# Editing a nanobody against the toxin RelE

An aspartate on one helix of RelE sat against the CDR2 backbone of the starting nanobody, while CDR3 lay along a nearby strand. RelE is the toxin of a bacterial addiction module, and the sequence used here may be a single domain of it.

Target sequence: MWTLKLSPSAEKFYESLTGKHKNQMAHGFDRLVQNPYIGKMLKGDLRGYWSYRVGVYRIIYVIRQTEIIVEVLRIQHRKEVYEKFRR

Starting nanobody: QVQLQESGGGLVQAGGSLRLSCAASGNIFIILVMGWYRQAPGKEREFVASILLGGDTKYADSVKGRFTISRDNAKNTVYLQMNSLKPEDTAVYYCAVGPAVRFGSDPDYDYWGQGTQVTVSS

Folding the sequences together gives this model.
């Protein structure tokens, strides 16, 4: 099982969820700590970042394979742009 | 800085049932895994069951179909419902949890309870 590390923004986002959305996100975390390669590696300037869809949201993360760590950088609505270059 | 409080052990006749509880408290934010282990006298500690934050479960083969793990995330509490108990289930049962790690912190270690005795007489 992988170690899950959460950024401050990802922690705040998860804590703000309630009901069905929070339950879906918890299942999403379960999936990632069992196998983080189930997501999609992003392309272009975002190469090396991963995305995993959870309902209307997505989890943006990095896989540190040598340490067996999943670093969750952000959780956002799927319709939002990837924010590395935009805001 | 996580404290675990186990309860629900005791003496029961074979075929009986017990329900173990373990509440986690202290300065933690997300507990990804909660589980139960047991140790009989003269034996190594063995895995019994685990449950992830979203509800995914695993069981040792020796308890499948008889034991049910569950958790209440609002209370940070894990339960073990033990049915159809056998003398072979006699052991000290330990609760264990593994929380998530915040950025900038060292990796968390697994936290363990003090254990609760379960004795099944025939």
């Amino acid at each position: 099982m992988w170690t899950l590390k959460l950024s401050p923004s990802a922690e705040k986002f998860y804590e703000s969820l309630t009901g069905k959305h929070k339950n879906q996100m918890a299942h999403g975390f379960d999936r990632l700590v069992q196998n983080p390669y189930i997501g999609k590696m992003l392309k272009g300037d975002l190469r090396g970042y991963w995305s995993y869809r959870v309902g209307v949201y997505r989890i943006i993360y990095v896989i540190r394979q040598t340490e067996i760590i999943v670093e969750v950088l952000r959780i956002q609505h799927r319709k939002e742009v990837y924010e590395k270059f935009r805001r | 800085q996580v404290q675990l409080q186990e309860s629900g052990g005791g003496l029961v006749q074979a075929g009986g049932s017990l329900r173990l509880s373990c509440a986690a408290s202290g300065n933690i934010f997300i507990i990804l895994v909660m589980g139960w282990y047991r140790q009989a006298p003269g034996k190594e500690r063995e895995f019994v069951a685990s449950i992830l934050l979203g509800g995914d479960t695993k069981y040792a083969d020796s308890v499948k179909g008889r034991f049910t793990i569950s958790r209440d995330n609002a209370k940070n509490t894990v339960y073990l419902q033990m049915n159809s108990l056998k003398p072979e289930d006699t052991a000290v049962y330990y609760c264990a949890v593994g929380p998530a790690v915040r950025f900038g912190s060292d990796p968390d270690y697994d936290y363990w309870g003090q254990g609760t005795q379960v004795t099944v007489s025939s």

All structures and effects were computed, and none came from an experiment. Numbering runs sequentially along each chain, without an antibody scheme. Every edit is in the nanobody, and each mutant was made from the best design so far, called the parent sequence.

## L53->I + V101->L

In CDR2, L53 lay against target Y14 and A26. In CDR3, V101 touched target K5 and made backbone hydrogen bonds with target L4 and L6. With L53->I + V101->L in place, predicted binding stayed about level, and the parent sequence was kept. I53 also reached target F29, and L101 reached target T3, but these conservative swaps brought no clear benefit.

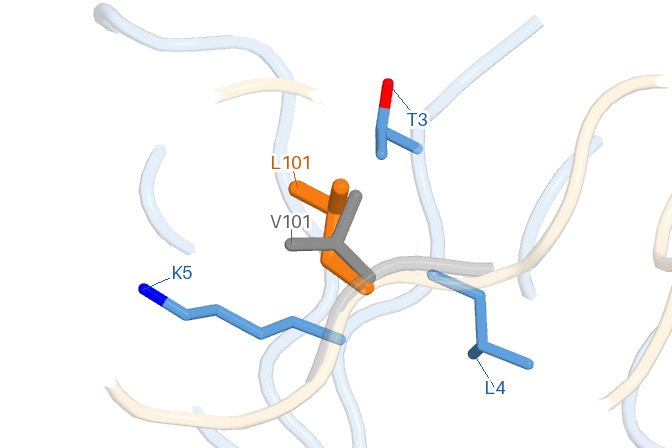
V101->L beside target T3, L4 and K5, with the old side chain gray, the new one orange and target residues blue. These views use one predicted model apiece and draw its polar contacts as dashes; the text follows the consensus of the predictions, so the two can differ.

## L52->G + F103->G

L52 in CDR2 contacted target M1, D30 and Q34. F103 in CDR3 nestled among target K5, L6, S7, E71 and L73. This pair fell far below the parent sequence in predicted binding and was discarded. No reliable complex emerged, probably because glycine stripped hydrophobic packing from both loops at once.

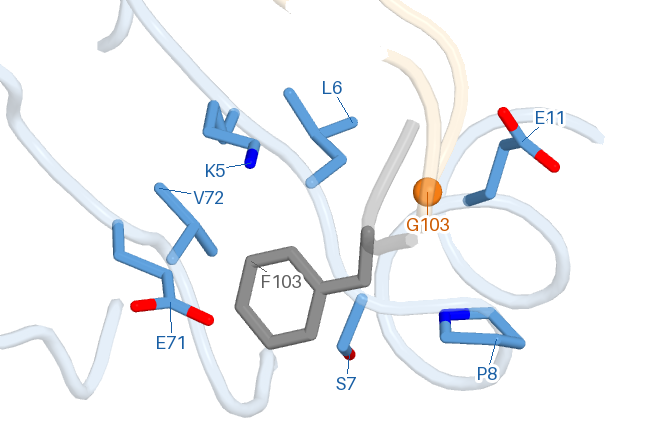
F103->G near target K5, L6, S7 and E71.

## D56->S + G98->R

D56 in CDR2 formed a salt bridge with target R31 and a hydrogen bond with target Q34, but lay near the like charge of target D30. G98 in CDR3 had no steady contact. Were D56->S + G98->R made, binding would probably improve, so this mutant became the parent sequence. S56 only brushed target D30 and Q34, R98 grazed target M1, and F103 gained target V72. Relieving the repulsion may have outweighed losing the salt bridge, though neither edit was tested alone.

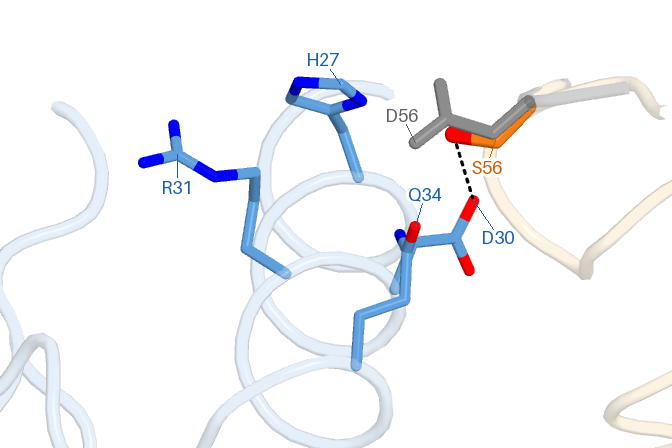
D56->S near target D30, R31 and Q34.

## I30->W + V101->Y

I30 in CDR1 touched target Y14, and V101 rested on target T3 and K5. Here is what the two aromatics did: they left predicted affinity about unchanged, and neither was kept. W30 spread onto target L6 and F29, while Y101 retained valine's contacts. Both positions apparently had room for a ring without needing one.

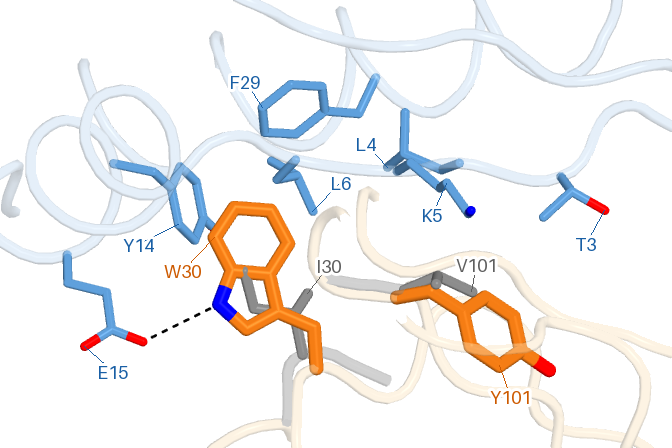
V101->Y + I30->W with target T3, K5, L6, Y14 and F29.

## G54->P + P107->S

The backbone of G54 in CDR2 hydrogen-bonded to target D30, while P107 in CDR3 skimmed target T3 and I69. With G54->P + P107->S in place, predicted binding fell steeply, and the mutant was dropped. Its position on the target was uncertain. Proline lacks a backbone NH to offer an aspartate, which makes G54->P the likelier cause.

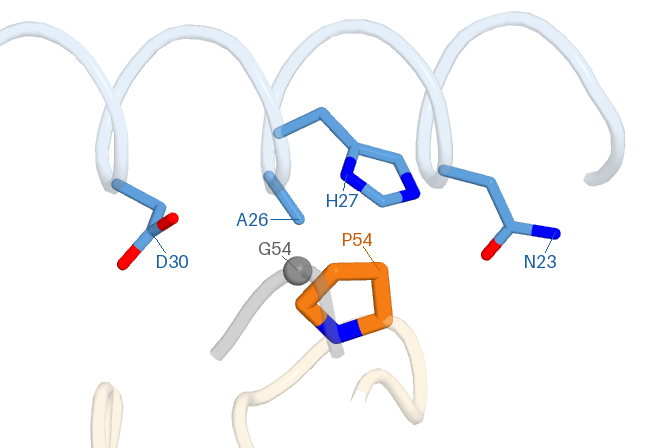
G54->P near target A26, H27 and D30.

## G54->Y + F103->D

These edits replaced the same glycine beside target D30 and the ring lying between target L6 and L73. The mutant greatly underperformed the parent sequence in the prediction and was set aside. It found no dependable binding position. Tyrosine may have crowded the CDR2 turn, and aspartate would have put a negative charge near target E71.

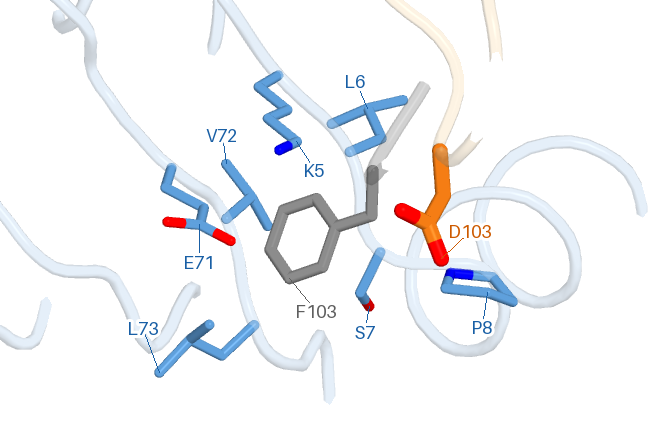
F103->D among target K5, L6, E71 and L73.

## L53->F + F103->N

L53 touched target A26, and F103 bridged the target strands carrying L6 and L73. If both were replaced in this way, binding would probably be severely compromised, so the parent sequence stayed. F53 added target Y14 and F29, but N103 touched only target P8 and lost the backbone bond to target L6. A small polar side chain seemed a poor substitute for the ring, although F53 may have shared the blame.

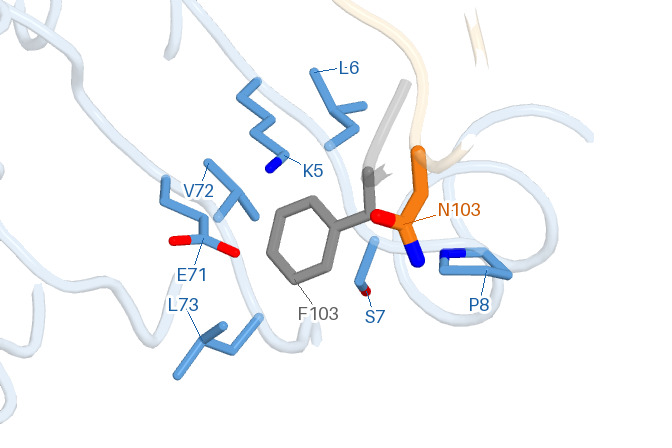
F103->N among target L6, P8, E71 and L73.

## L53->R + G54->Y

L53 and G54 both made backbone hydrogen bonds to target D30. Enlarging them together lowered predicted affinity sharply, and the edits were abandoned. The complex could not be modelled with confidence. Arginine might seem a natural partner for the aspartate, but two bulky residues probably did not fit this close approach to the helix.

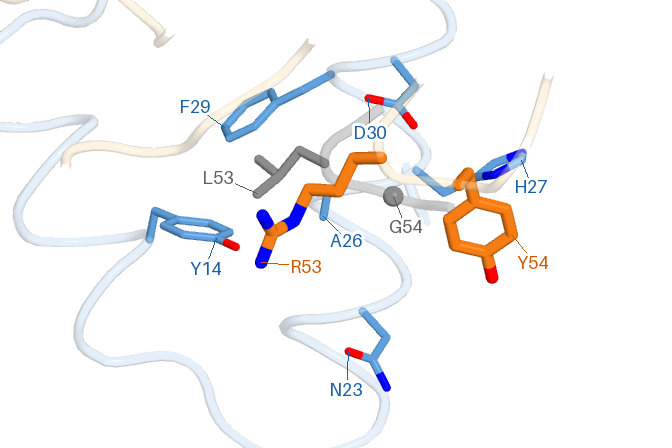
G54->Y + L53->R near target Y14, A26, H27 and D30.

## A100->L + S105->G

In CDR3, A100 touched target L4, and S105 had a backbone hydrogen bond with target K5. With A100->L + S105->G in place, predicted binding fell, and the parent sequence remained. L100 reached target L6, but G105 lost contact, and the nanobody's F29 and L32 came away from target L6 and L4, respectively. The leucine may have displaced these CDR1 neighbors.

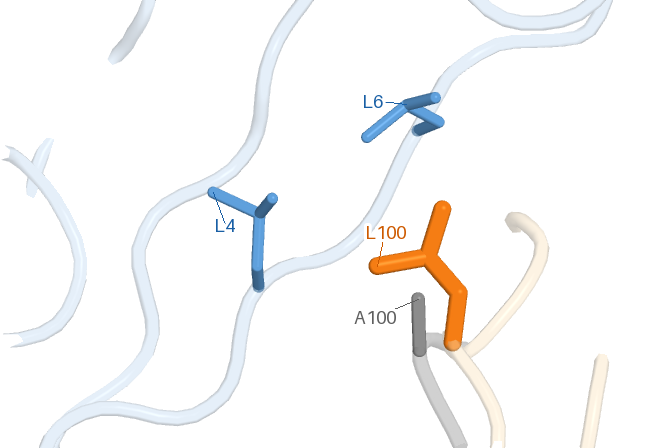
A100->L beside target L4 and L6.

## F29->Y + L53->Y

The nanobody's F29, in CDR1, lay on target L6 and E11, and L53 on target A26. The double tyrosine mutant trailed the parent sequence by a wide margin in predicted binding and was not retained. Y29 hydrogen-bonded to target E15 and Y53 to target Y14, yet CDR3 lost contacts with target K5 and V72. As with F53, a ring at position 53 may have shifted the whole fit.

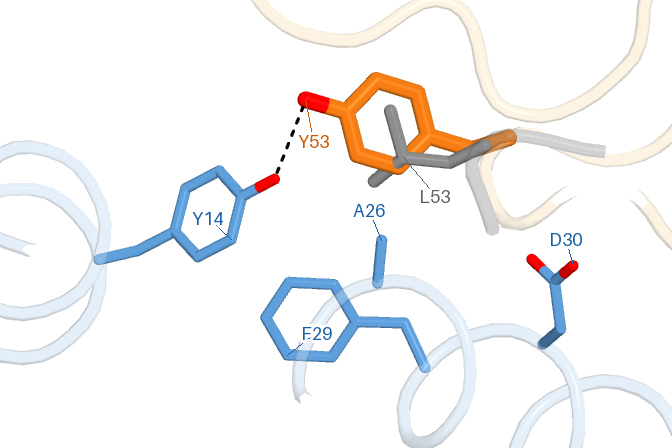
L53->Y near target Y14, A26, F29 and D30.

## F29->L + P107->A

The nanobody's F29 covered target L6 and E11, while P107 only grazed target T3 and I69. If F29->L + P107->A were made, binding would probably weaken, so neither went forward. L29 kept the same partners, and A107 had none. A smaller packing surface or the loss of proline's rigidity could have been responsible.

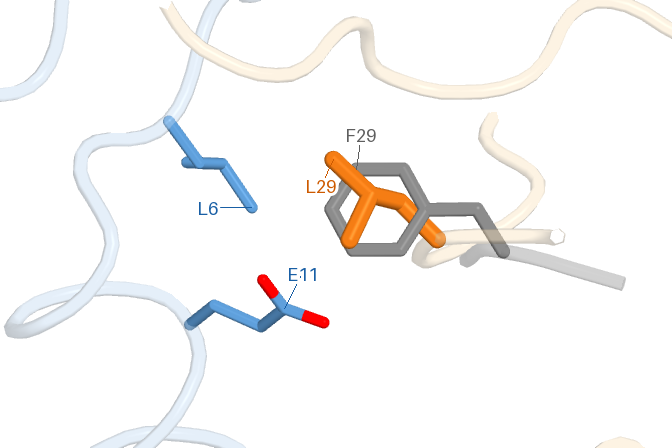
F29->L beside target L6 and E11.

## F29->W + P107->E

The same two residues, the ring on target L6 and E11 and the proline near target T3, took different replacements. The effect was lower predicted affinity, and the parent sequence was unchanged. Neither W29 nor E107 held a steady contact, and A100 lost target L4. Tryptophan may have been too large, though the missing proline again confounded the reading.

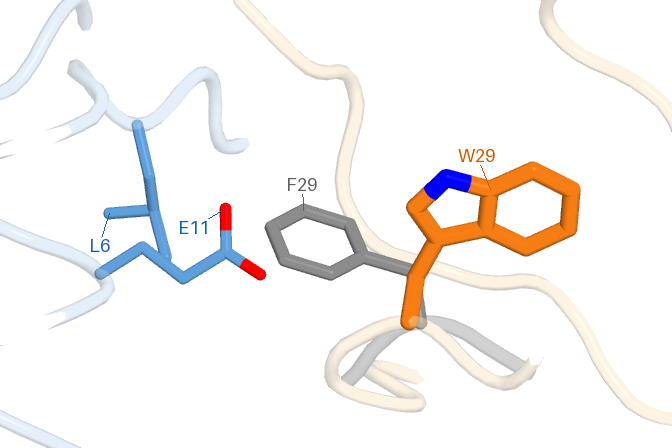
F29->W near target L6 and E11.

## P99->Q + V101->L

P99 in CDR3 had no steady contact, and V101 sat on target T3 and K5. With P99->Q + V101->L in place, predicted binding rose, making this the new parent sequence. Q99 brushed target T3, and L101 kept valine's partners. L32 gained target T3, and F103 traded target V72 for P8. V101->L had brought no gain alongside L53->I, so removing the proline may have helped the loop settle, but that edit was not isolated.

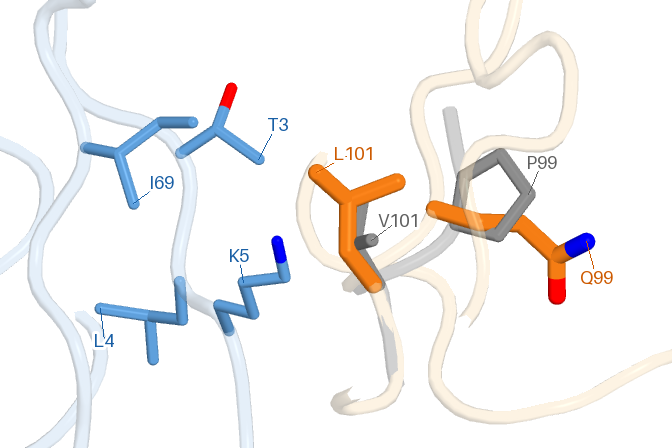
V101->L + P99->Q along target T3, L4 and K5.

## I30->T + L101->I

I30 touched target Y14, and L101 lay over target T3 and K5. This set underperformed the parent sequence in predicted binding and was left behind. I101 kept its backbone bonds and added target I69, whereas T30 lost target Y14 and only grazed target L6. Since tryptophan had been tolerated, position 30 probably needed a larger, more hydrophobic side chain than threonine.

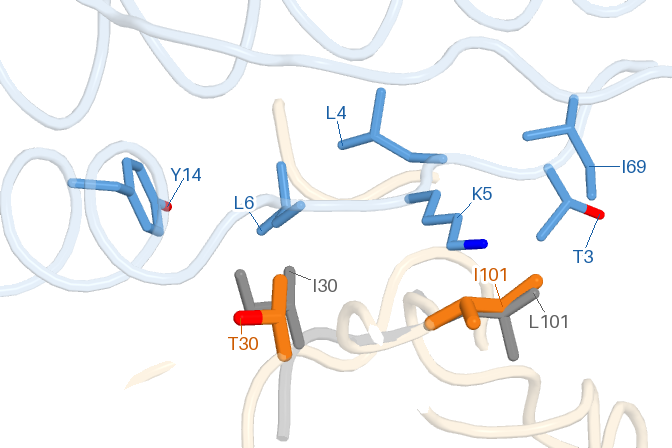
L101->I + I30->T with target T3, K5, Y14 and I69.

## L53->V + D108->V

L53 touched target A26, while D108 in CDR3 had no steady partner. Were L53->V + D108->V made, binding would probably be improved, and both edits entered the parent sequence. V53 kept leucine's contacts, and V108 met target T3. L52 gained target V33, and S56 hydrogen-bonded to target D30. The smaller valine may have seated CDR2 more snugly, or the new nonpolar contact at 108 may have supplied the gain.

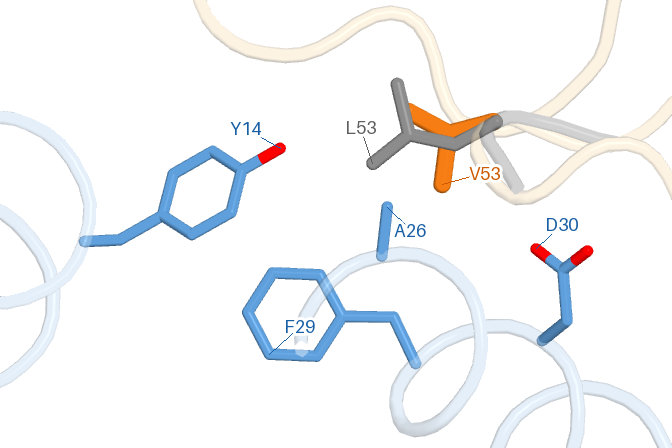
L53->V near target Y14, A26 and D30.

## R98->I + Q99->L

R98 lightly touched target M1 and T3, and Q99 brushed target T3. Making both hydrophobic lowered predicted affinity, so the polar pair stayed. Neither replacement held a contact, and R102 lost its packing against target E11. Long polar side chains may have suited this edge of the interface, although such faint contacts explain little.

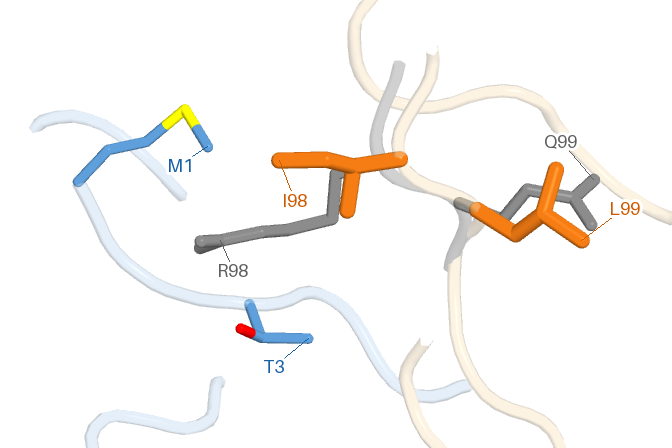
R98->I + Q99->L near target M1 and T3.

## F29->Y + S105->G

The nanobody's F29 rested on target L6 and E11, and S105 now only skimmed target K5. With F29->Y + S105->G in place, predicted binding held about level, and the parent sequence stood. Y29 gave up target L6 but hydrogen-bonded to target E11, and G105 made no steady contact. This tolerance suggested that L53->Y and A100->L had driven the earlier losses involving these two edits.

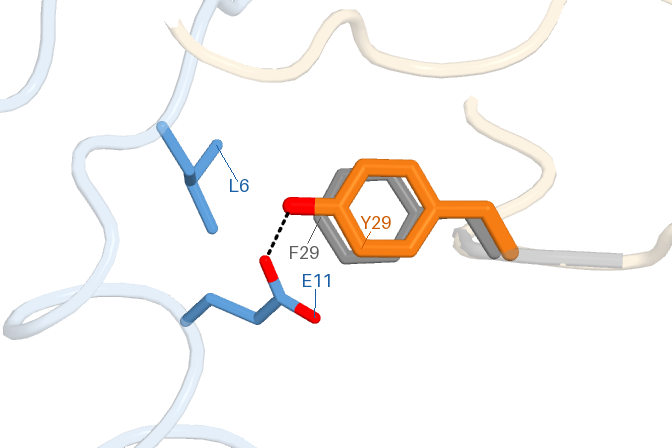
F29->Y beside target L6 and E11.

## G54->T + F103->V

G54 bonded to target D30 through its backbone, and F103 lay among target K5 to P8, E71 and L73. The mutant ranked far beneath the parent sequence in predicted binding and was rejected. No trustworthy arrangement was found. Branched threonine may have strained the turn, while valine was probably too short to replace the ring.

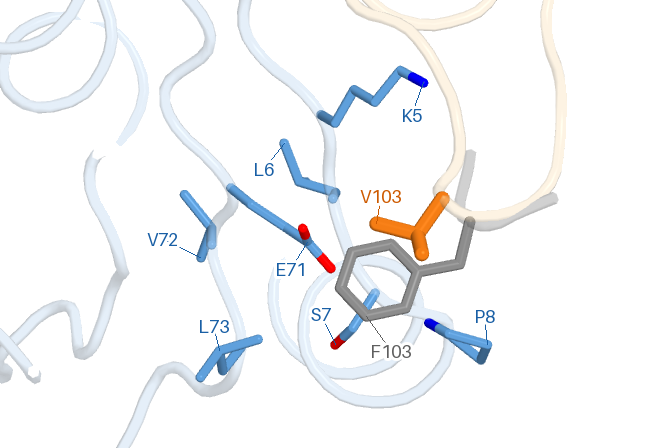
G54->T's partner edit, F103->V, among target L6, P8, E71 and L73.

## G55->P + S105->A

G55 in CDR2 made a backbone hydrogen bond to target D30, and S105 grazed target K5. If G55->P + S105->A were made, binding would probably suffer greatly, so the parent sequence was retained. P55 only brushed target D30, S56 lost its side-chain bond to that residue, and A105 had no steady contact. Because glycine had been tolerated at 105, proline's missing NH and rigid backbone were the likelier cause.

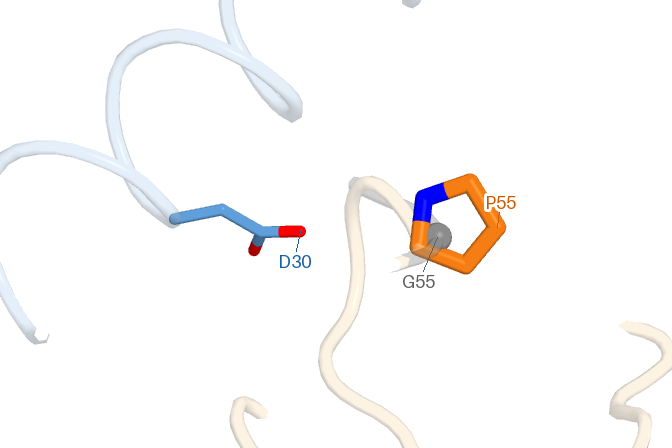
G55->P beside target D30.

## What RelE wants from a binder

The best design carried L53->V + D56->S + G98->R + P99->Q + V101->L + D108->V. Its predicted binding was far better than that of the start, with a confidently modelled interface.

Final nanobody: QVQLQESGGGLVQAGGSLRLSCAASGNIFIILVMGWYRQAPGKEREFVASILVGGSTKYADSVKGRFTISRDNAKNTVYLQMNSLKPEDTAVYYCAVRQALRFGSDPVYDYWGQGTQVTVSS

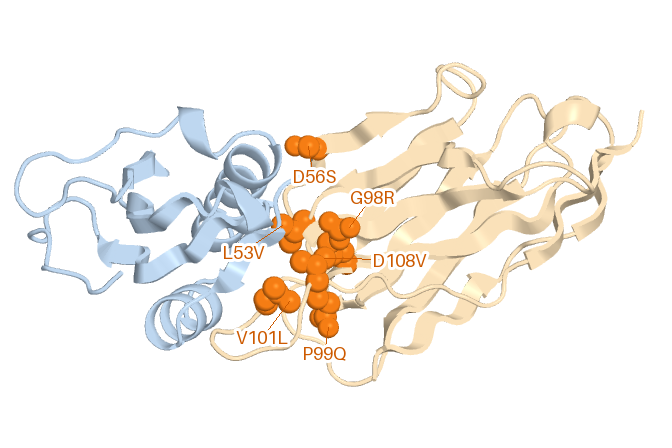
The final complex, with the target pale blue, the nanobody pale orange and side chains that differ from the start as orange spheres.

At target D30, the predictions favored backbone hydrogen bonds from nanobody positions 53 to 56. That meant a modest aliphatic residue at 53, glycines at 54 and 55, and a neutral serine at 56, with L52 packed alongside. Mutants with a ring or arginine at 53, any tested replacement at 54, or proline at 55 all fared far worse.

Along the target's first strand, they favored backbone pairing with L4 and L6 through nanobody positions 101 and 103. Position 101 accepted several side chains, but every mutant lacking F103 fell sharply, though always with a second edit. The best design also had a small A100, a salt bridge from R102 to target E11, polar residues at 98 and 99, P107, and V108 against target T3.

In CDR1, they favored phenylalanine or tyrosine at 29 and a sizable hydrophobic residue at 30, facing target Y14. Added bulk and new contacts often brought no predicted gain, especially when the existing hold on the helix or strand slipped.